The target is a STAS/SEC14 domain-containing protein from Rhizorhapis, possibly a single domain of it. Its site is a largely helical surface rich in tryptophan, methionine and other nonpolar residues, with a few charges and flanking loops.

Target sequence: MLSHRLDSKKGIVEIEIDGAADTKSYRTLITDMDQLIAANGKISVLEIVRDIGWLSPGIWWEDLGWSFRHLKDIARVAIVTDKSWIKPIVKMMAGVMSAEVATFALDELDKARSWIAR

Starting minibinder, 65 residues: DEELEEAEEEALELAYRLATRAVEYAKKNGIIDDAPENYYFYRMLKFYVILYVEKGGEALKKLLQ

This is the structural model for those sequences.
Amino acid sequence: MLSHRLDSKKGIVEIEIDGAADTKSYRTLITDMDQLIAANGKISVLEIVRDIGWLSPGIWWEDLGWSFRHLKDIARVAIVTDKSWIKPIVKMMAGVMSAEVATFALDELDKARSWIAR
Amino acid sequence: DEELEEAEEEALELAYRLATRAVEYAKKNGIIDDAPENYYFYRMLKFYVILYVEKGGEALKKLLQ
Repeated sequence: MLSHRLDSKKGIVEIEIDGAADTKSYRTLITDMDQLIAANGKISVLEIVRDIGWLSPGIWWEDLGWSFRHLKDIARVAIVTDKSWIKPIVKMMAGVMSAEVATFALDELDKARSWIAR
Repeated sequence: DEELEEAEEEALELAYRLATRAVEYAKKNGIIDDAPENYYFYRMLKFYVILYVEKGGEALKKLLQ
């Protein structure tokens, strides 16, 4: 499942990945992120990765295109996961992005929420 | 905007080629034995798109040489 929630006043989107992601949930997320950017200018993203299932190629291409167009609109990214193979990729992201990027374990979710809200 | 669309298309094409190599490397070296291959591919695609945006297309082209 792909789900999300917004803190519109702080310009934060929380995204939770727990299994397979469907196209409708992804498109709702993108619509909400676009509106959040319009209202806030820059937004912060907290992504919680609990379990990984099928992600259709159509969602990949839409997300990649969105990222290409909107990377400049991202202030902070927190990736919250216990998946050991994700952490090296996030470290590479942190080394190249102008946005602040951090990783947290699943049991550090409260720390991640405090960090993304700074 | 035709120039932005061409840059986006170039970024996706270069990222696809580089992410394909990254998955092949990860499989050969046991990095993704417990990860879904298609999700690792997606994560590497996203990293290379980010690299394109932050550092430019020439950075990716050099990696492919």

All structures and binding effects here come from a computer model, not from measurement.

The binder's second helix lies along the site, from target W54 and W85 at one end to L71 and V96 at the other. Its first helix covers target W61, F68 and R69. The starting design is the current lead until a variant surpasses it, and substitutions always refer to the binder.

The first variant is E8→D/Y39→L/Y40→A/R43→Y. Binder E8 and R43 form salt bridges with target R69 and E47, respectively, while both tyrosines lean on target W85. It underperforms badly in silico. Both bridges disappear and A40 only grazes target W85, although Y43 finds nonpolar neighbors. The new packing apparently cannot offset the losses, but no single substitution can be blamed.

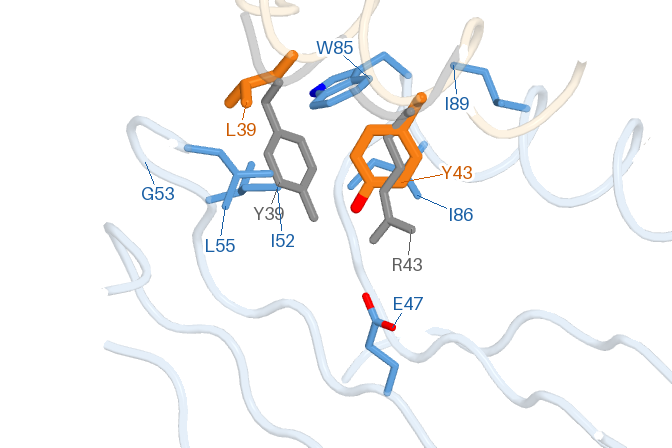
R43→Y and Y39→L near target E47, I52, L55 and W85, with old side chains gray, new ones orange and target residues blue. Each close-up shows one of several predicted models, with close polar atoms joined by dashes; the description keeps to bonds found in a majority of the models.

In A7→R/V49→N/I50→P, binder A7 starts at the edge of target F68, V49 rests against target L64 and F68, and I50 meets target L71, M93 and M97. The model finds this variant far less likely to bind and cannot place it reliably. Proline probably disrupts the second helix, and a polar asparagine would suit the oily patch poorly.

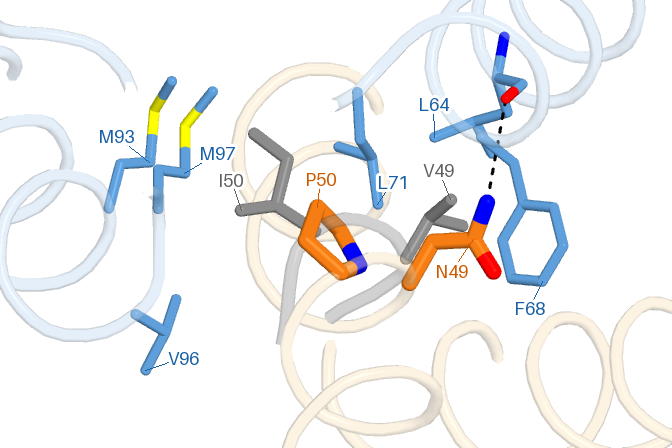
I50→P and V49→N beside target L64, F68, L71 and M93.

L4→F/E8→S/I31→W/Y42→G changes two neighbors of target F68, a loop residue near target W85, and a tyrosine that covers target L55 and W60 while hydrogen-bonding to D63. The combination is predicted to be very harmful. Binder S8 loses the salt bridge, and G42 scarcely reaches target W60. Glycine may both leave a gap and loosen the helix.

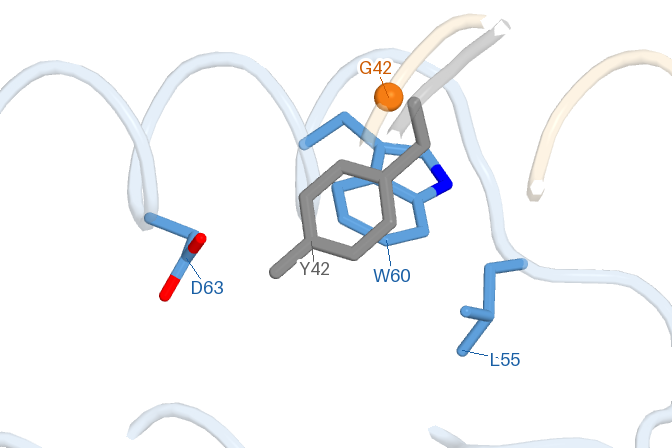
Y42→G with target L55, W60 and D63.

A35→L enlarges a residue that touches target W85 from the start of the second helix. It is predicted to be harmless, though no improvement. Leucine meets the same tryptophan and nothing new, suggesting that extra bulk has little to offer here.

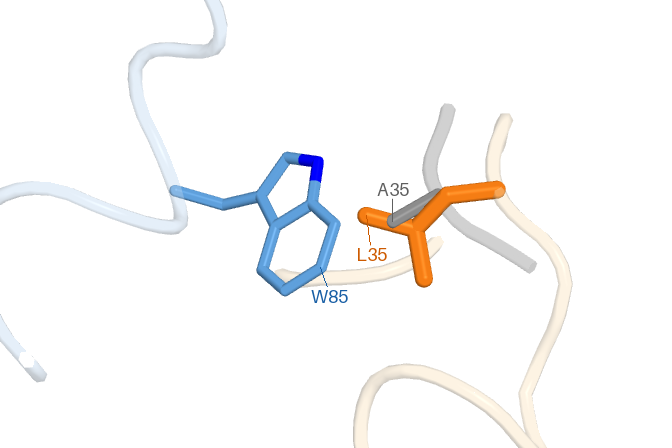
A35→L next to target W85.

Next comes L4→R/Y40→W/R43→F/L45→Y. Binder L4 contacts target F68, Y40 spans target W85 and I89, R43 pairs with target E47, and L45 lies against target W60 and L64. By the score, the result is far inferior. F43 trades the salt bridge for nonpolar contacts, W40 loses target W85, and Y45 reaches target W61 as binder Y16 loses it. The large rings may crowd the helix's binding face.

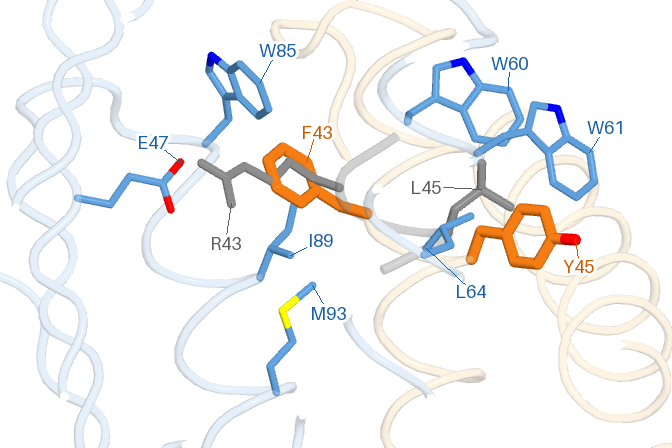
R43→F and L45→Y among target E47, W60, W61, W85 and I89.

E8→Q/R43→Q/L51→P neutralizes the partners of target R69 and E47 and replaces a leucine resting on target V96. Binding becomes much less likely, by the model, and no dependable arrangement of the complex emerges. Proline, which cannot donate a helical backbone hydrogen bond, is a plausible cause, though its effect is entangled with the charge changes.

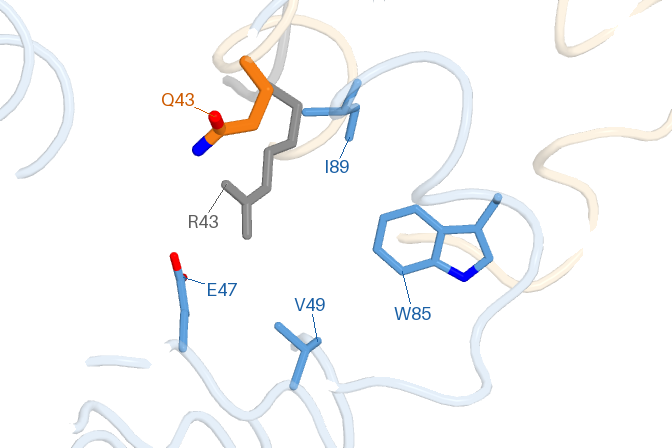
R43→Q near target E47, V49, W85 and I89.

E8→D, now alone, shortens the first-helix glutamate that touches target F68 and pairs with R69. It underperforms the current lead in silico. Aspartate keeps the F68 contact but loses the bridge, and contacts elsewhere with target W60, W61 and S98 lapse. Since the charge is unchanged, shorter reach or aspartate's weaker helix preference is the likely explanation.

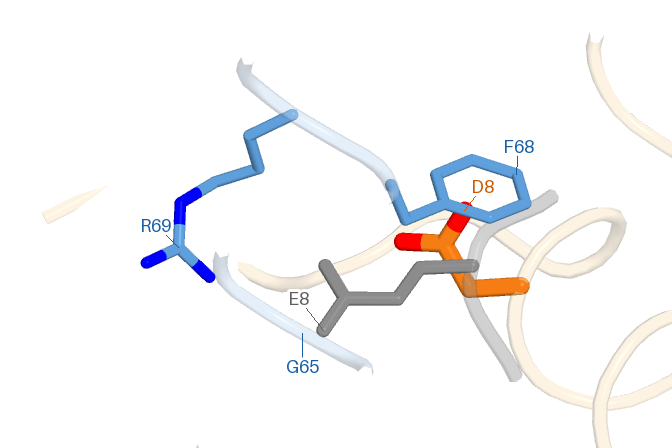
E8→D beside target G65, F68 and R69.

N38→H alters a residue early in the second helix that sits against W54 in a target loop. The substitution is predicted to be helpful, and this variant becomes the current lead. Histidine retains the W54 contact and adds a hydrogen bond to the backbone of target G53. A polar ring seems well matched to a loop offering both an aromatic side chain and accessible backbone.

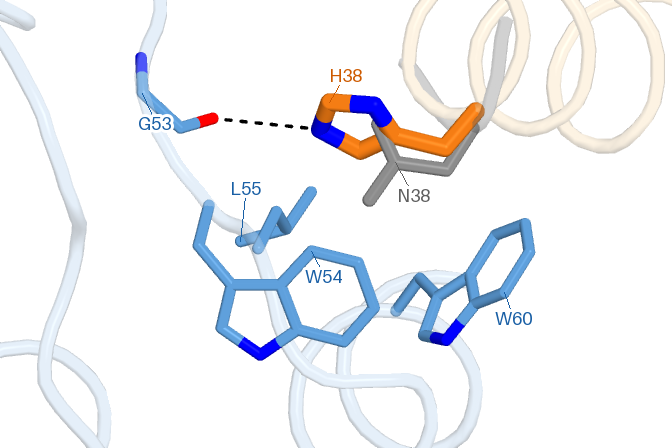
N38→H with target G53, W54 and L55.

L12→I/L51→F/Y52→N involves binder L12, against target W61 and L64; L51, against target V96; and Y52, against target F68. This variant is greatly inferior by the score. Its placement is too uncertain for contacts to explain why. Removing a ring beside F68 or putting a β-branched residue in the first helix could each contribute.

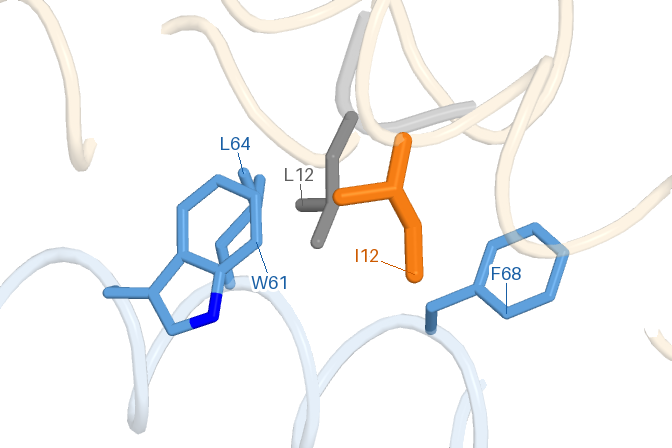
L12→I near target W61, L64 and F68.

Y16→F/R43→Y/F47→Y/Y52→W replaces the partner of target E47 and exchanges the rings facing target W61, the M92/M93/V96 patch and F68. The set is predicted to be harmful. Binder F16 and W52 keep their neighbors, but Y43 has no salt bridge and Y47 loses target V96. A rigid ring at 43 or a hydroxyl among the methionines may fit poorly.

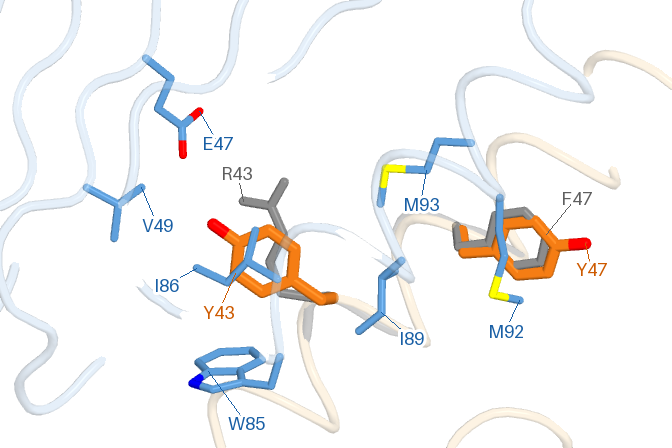
R43→Y and F47→Y among target E47, W85, I89, M92 and M93.

Y39→P/F41→Q/Y42→H/L45→A trims four side chains. Binder Y39 touches target I52, L55 and W85, while the others surround target W60. The variant outperforms the current lead in silico and takes its place. H42 preserves the hydrogen bond to target D63, and H38 shifts its backbone bond to target L55. Binder Y16 now reaches target W60, and L12 reaches target G65. Together, the smaller residues may let the first helix settle closer. Proline is probably tolerated because it sits near the beginning of its helix.

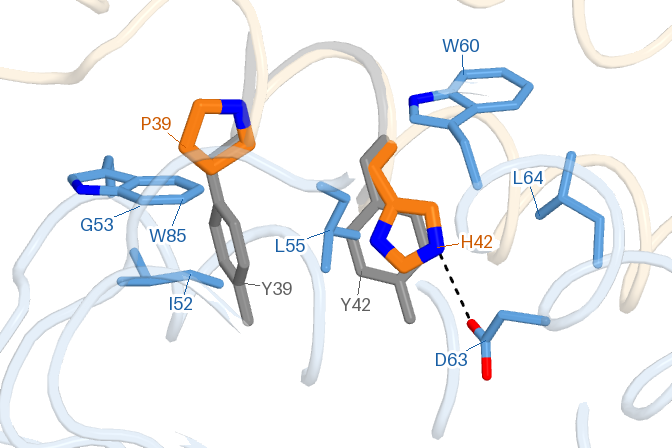
Y39→P and Y42→H with target I52, L55, W60, D63 and W85.

R43→L removes the arginine that pairs with target E47 and lies along W85 and I89. The model rates binding about equally likely, so arginine stays. Leucine contacts target I86, I89 and M93, and this nonpolar packing appears to make up for the missing salt bridge.

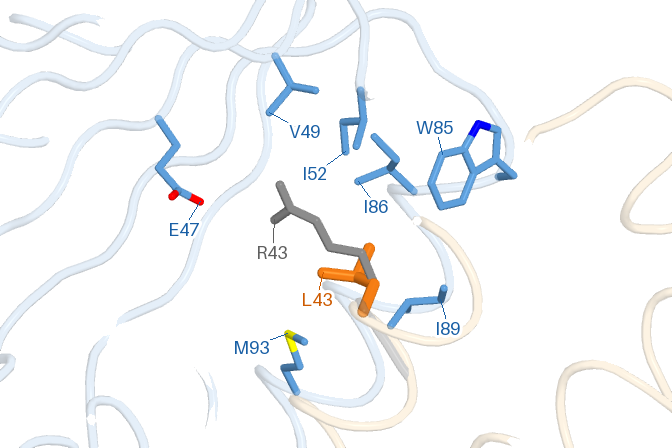
R43→L near target E47, I86, I89 and M93.

L12→F/H42→Y/A45→M enlarges residues that contact the target stretch from L55 to G65, including W60 and W61. In silico it underperforms by a wide margin. Y42 still bonds to target D63 and M45 gains target W61, but binder Y16 loses both tryptophans. Added bulk plausibly pushes the first helix away from them.

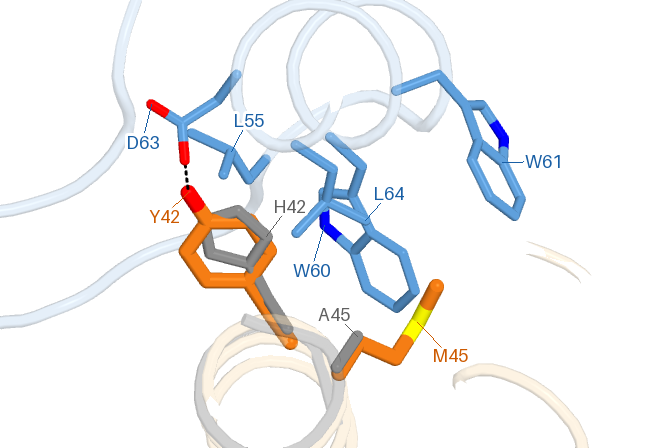
H42→Y and A45→M beside target W60, W61, D63 and L64.

R43→M/L51→F/E54→D changes the partner of target E47, a leucine at the fringe of target V96, and a glutamate lying along target L71 and M97. It ties with the current lead by the score and is not kept. Binder M43 meets target W85, I86 and I89, F51 remains peripheral, and D54 touches target V96. Again, a nonaromatic hydrophobic chain seems adequate at 43.

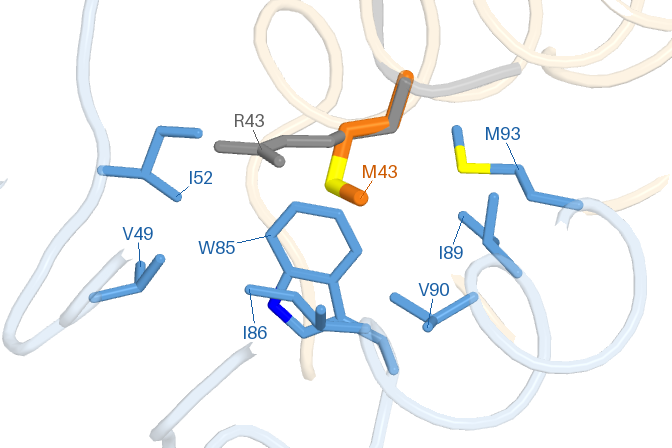
R43→M among target W85, I86, I89 and M93.

E8→M/P39→A/K46→E replaces the salt-bridge partners of target R69 and D63, plus the proline against target I52 and W85. The combination is predicted to be harmless but no better, leaving the current lead in place. Binder M8 lies against target G65 and F68, and A39 keeps proline's contacts. E46 sits near the like charge of target D63, yet hydrogen-bonds to S67 and touches L64. These gains may balance the lost ion pairs.

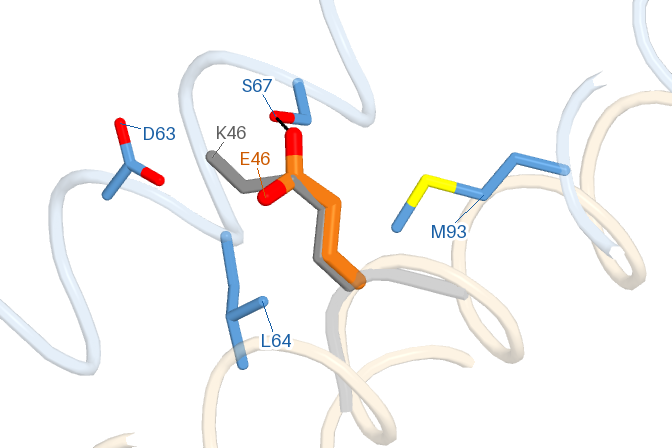
K46→E with target D63, L64, S67 and M93.

In D1→S/P36→Q/A59→V, only P36 has a steady target contact, with W85; the others lie at the binder's N terminus and in its third helix. This variant is superior by the score and becomes the current lead. Q36 stays against target W85, and binder loop residue I32 joins it. Better coverage of that tryptophan may help, but the contacts do not reveal which substitution is responsible.

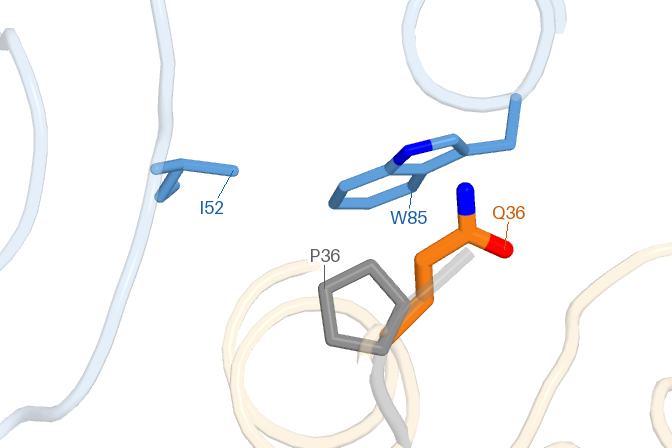
P36→Q near target I52 and W85.

I32→L/Q36→D/A45→V/F47→L alters those two neighbors of target W85, the alanine facing target W60 and L64, and the ring on target M92 and M93. It is less likely to bind, by the model. D36 gains a hydrogen bond to target W85 and L47 adds target I89, but L32 disengages and the first helix loses some packing. Reduced coverage of W85 or extra bulk at 45 could account for the decline.

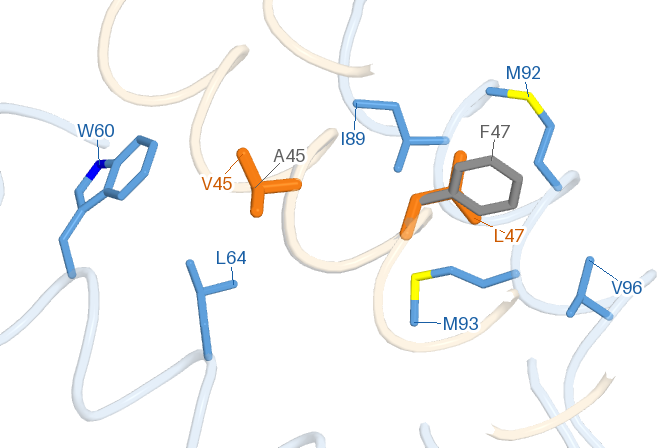
F47→L and A45→V with target W60, L64, I89, M92 and M93.

L4→T/Y16→A/F47→W changes a leucine skimming target F68, the tyrosine on target W60 and W61, and the phenylalanine on target M92 and M93. The variant underperforms in silico. W47 extends to target I89, V96 and M97, while T4 and A16 make no lasting contact. Losing Y16 may outweigh the larger ring's reach, or the ring itself may be too big.

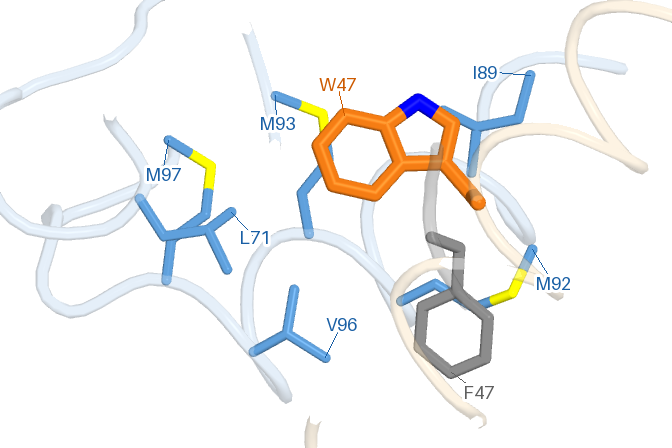
F47→W among target I89, M92, M93, V96 and M97.

The best design overall carries D1→S/P36→Q/N38→H/Y39→P/F41→Q/Y42→H/L45→A/A59→V. It far outperforms the starting design in silico, and its interface is predicted with confidence.

Final sequence: SEELEEAEEEALELAYRLATRAVEYAKKNGIIDDAQEHPYQHRMAKFYVILYVEKGGEVLKKLLQ

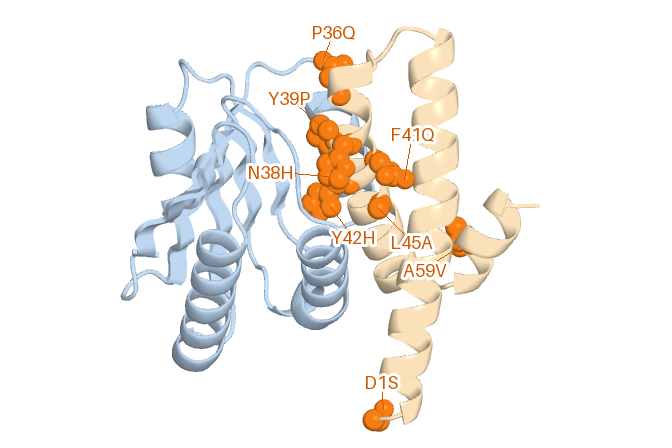
The final complex, with the target pale blue, the binder pale orange and side chains that differ from the start shown as orange spheres.

The predictions favor a binder whose second helix presents a broad nonpolar face: Y40, M44 and F47 over target W85, I89, M92 and M93, and V49, I50, Y52 and V53 over the target patch around L64, F68 and L71. At the near end, they favor histidine at 38, which can both lie against target W54 and bond to the loop backbone. It is the only substitution predicted to help on its own. The compact set of binder P39, Q41, H42 and A45 is favored as a group, keeping a hydrogen bond to target D63 while L12 and Y16 cover the region of target W60 and W61. Binder I32 and Q36 flank target W85.

The salt bridges appear negotiable. Binder position 43 accepts arginine, leucine or, in combination, methionine. Position 8 prefers glutamate to aspartate, yet methionine there is tolerated in a variant that also reverses the charge at 46. The predictions argue against added bulk around target W60 and W61, prolines late in the second helix, aromatic rings at 43, and removal of the rings at 16, 40, 42 or 52, although each of these warnings rests on variants with several substitutions.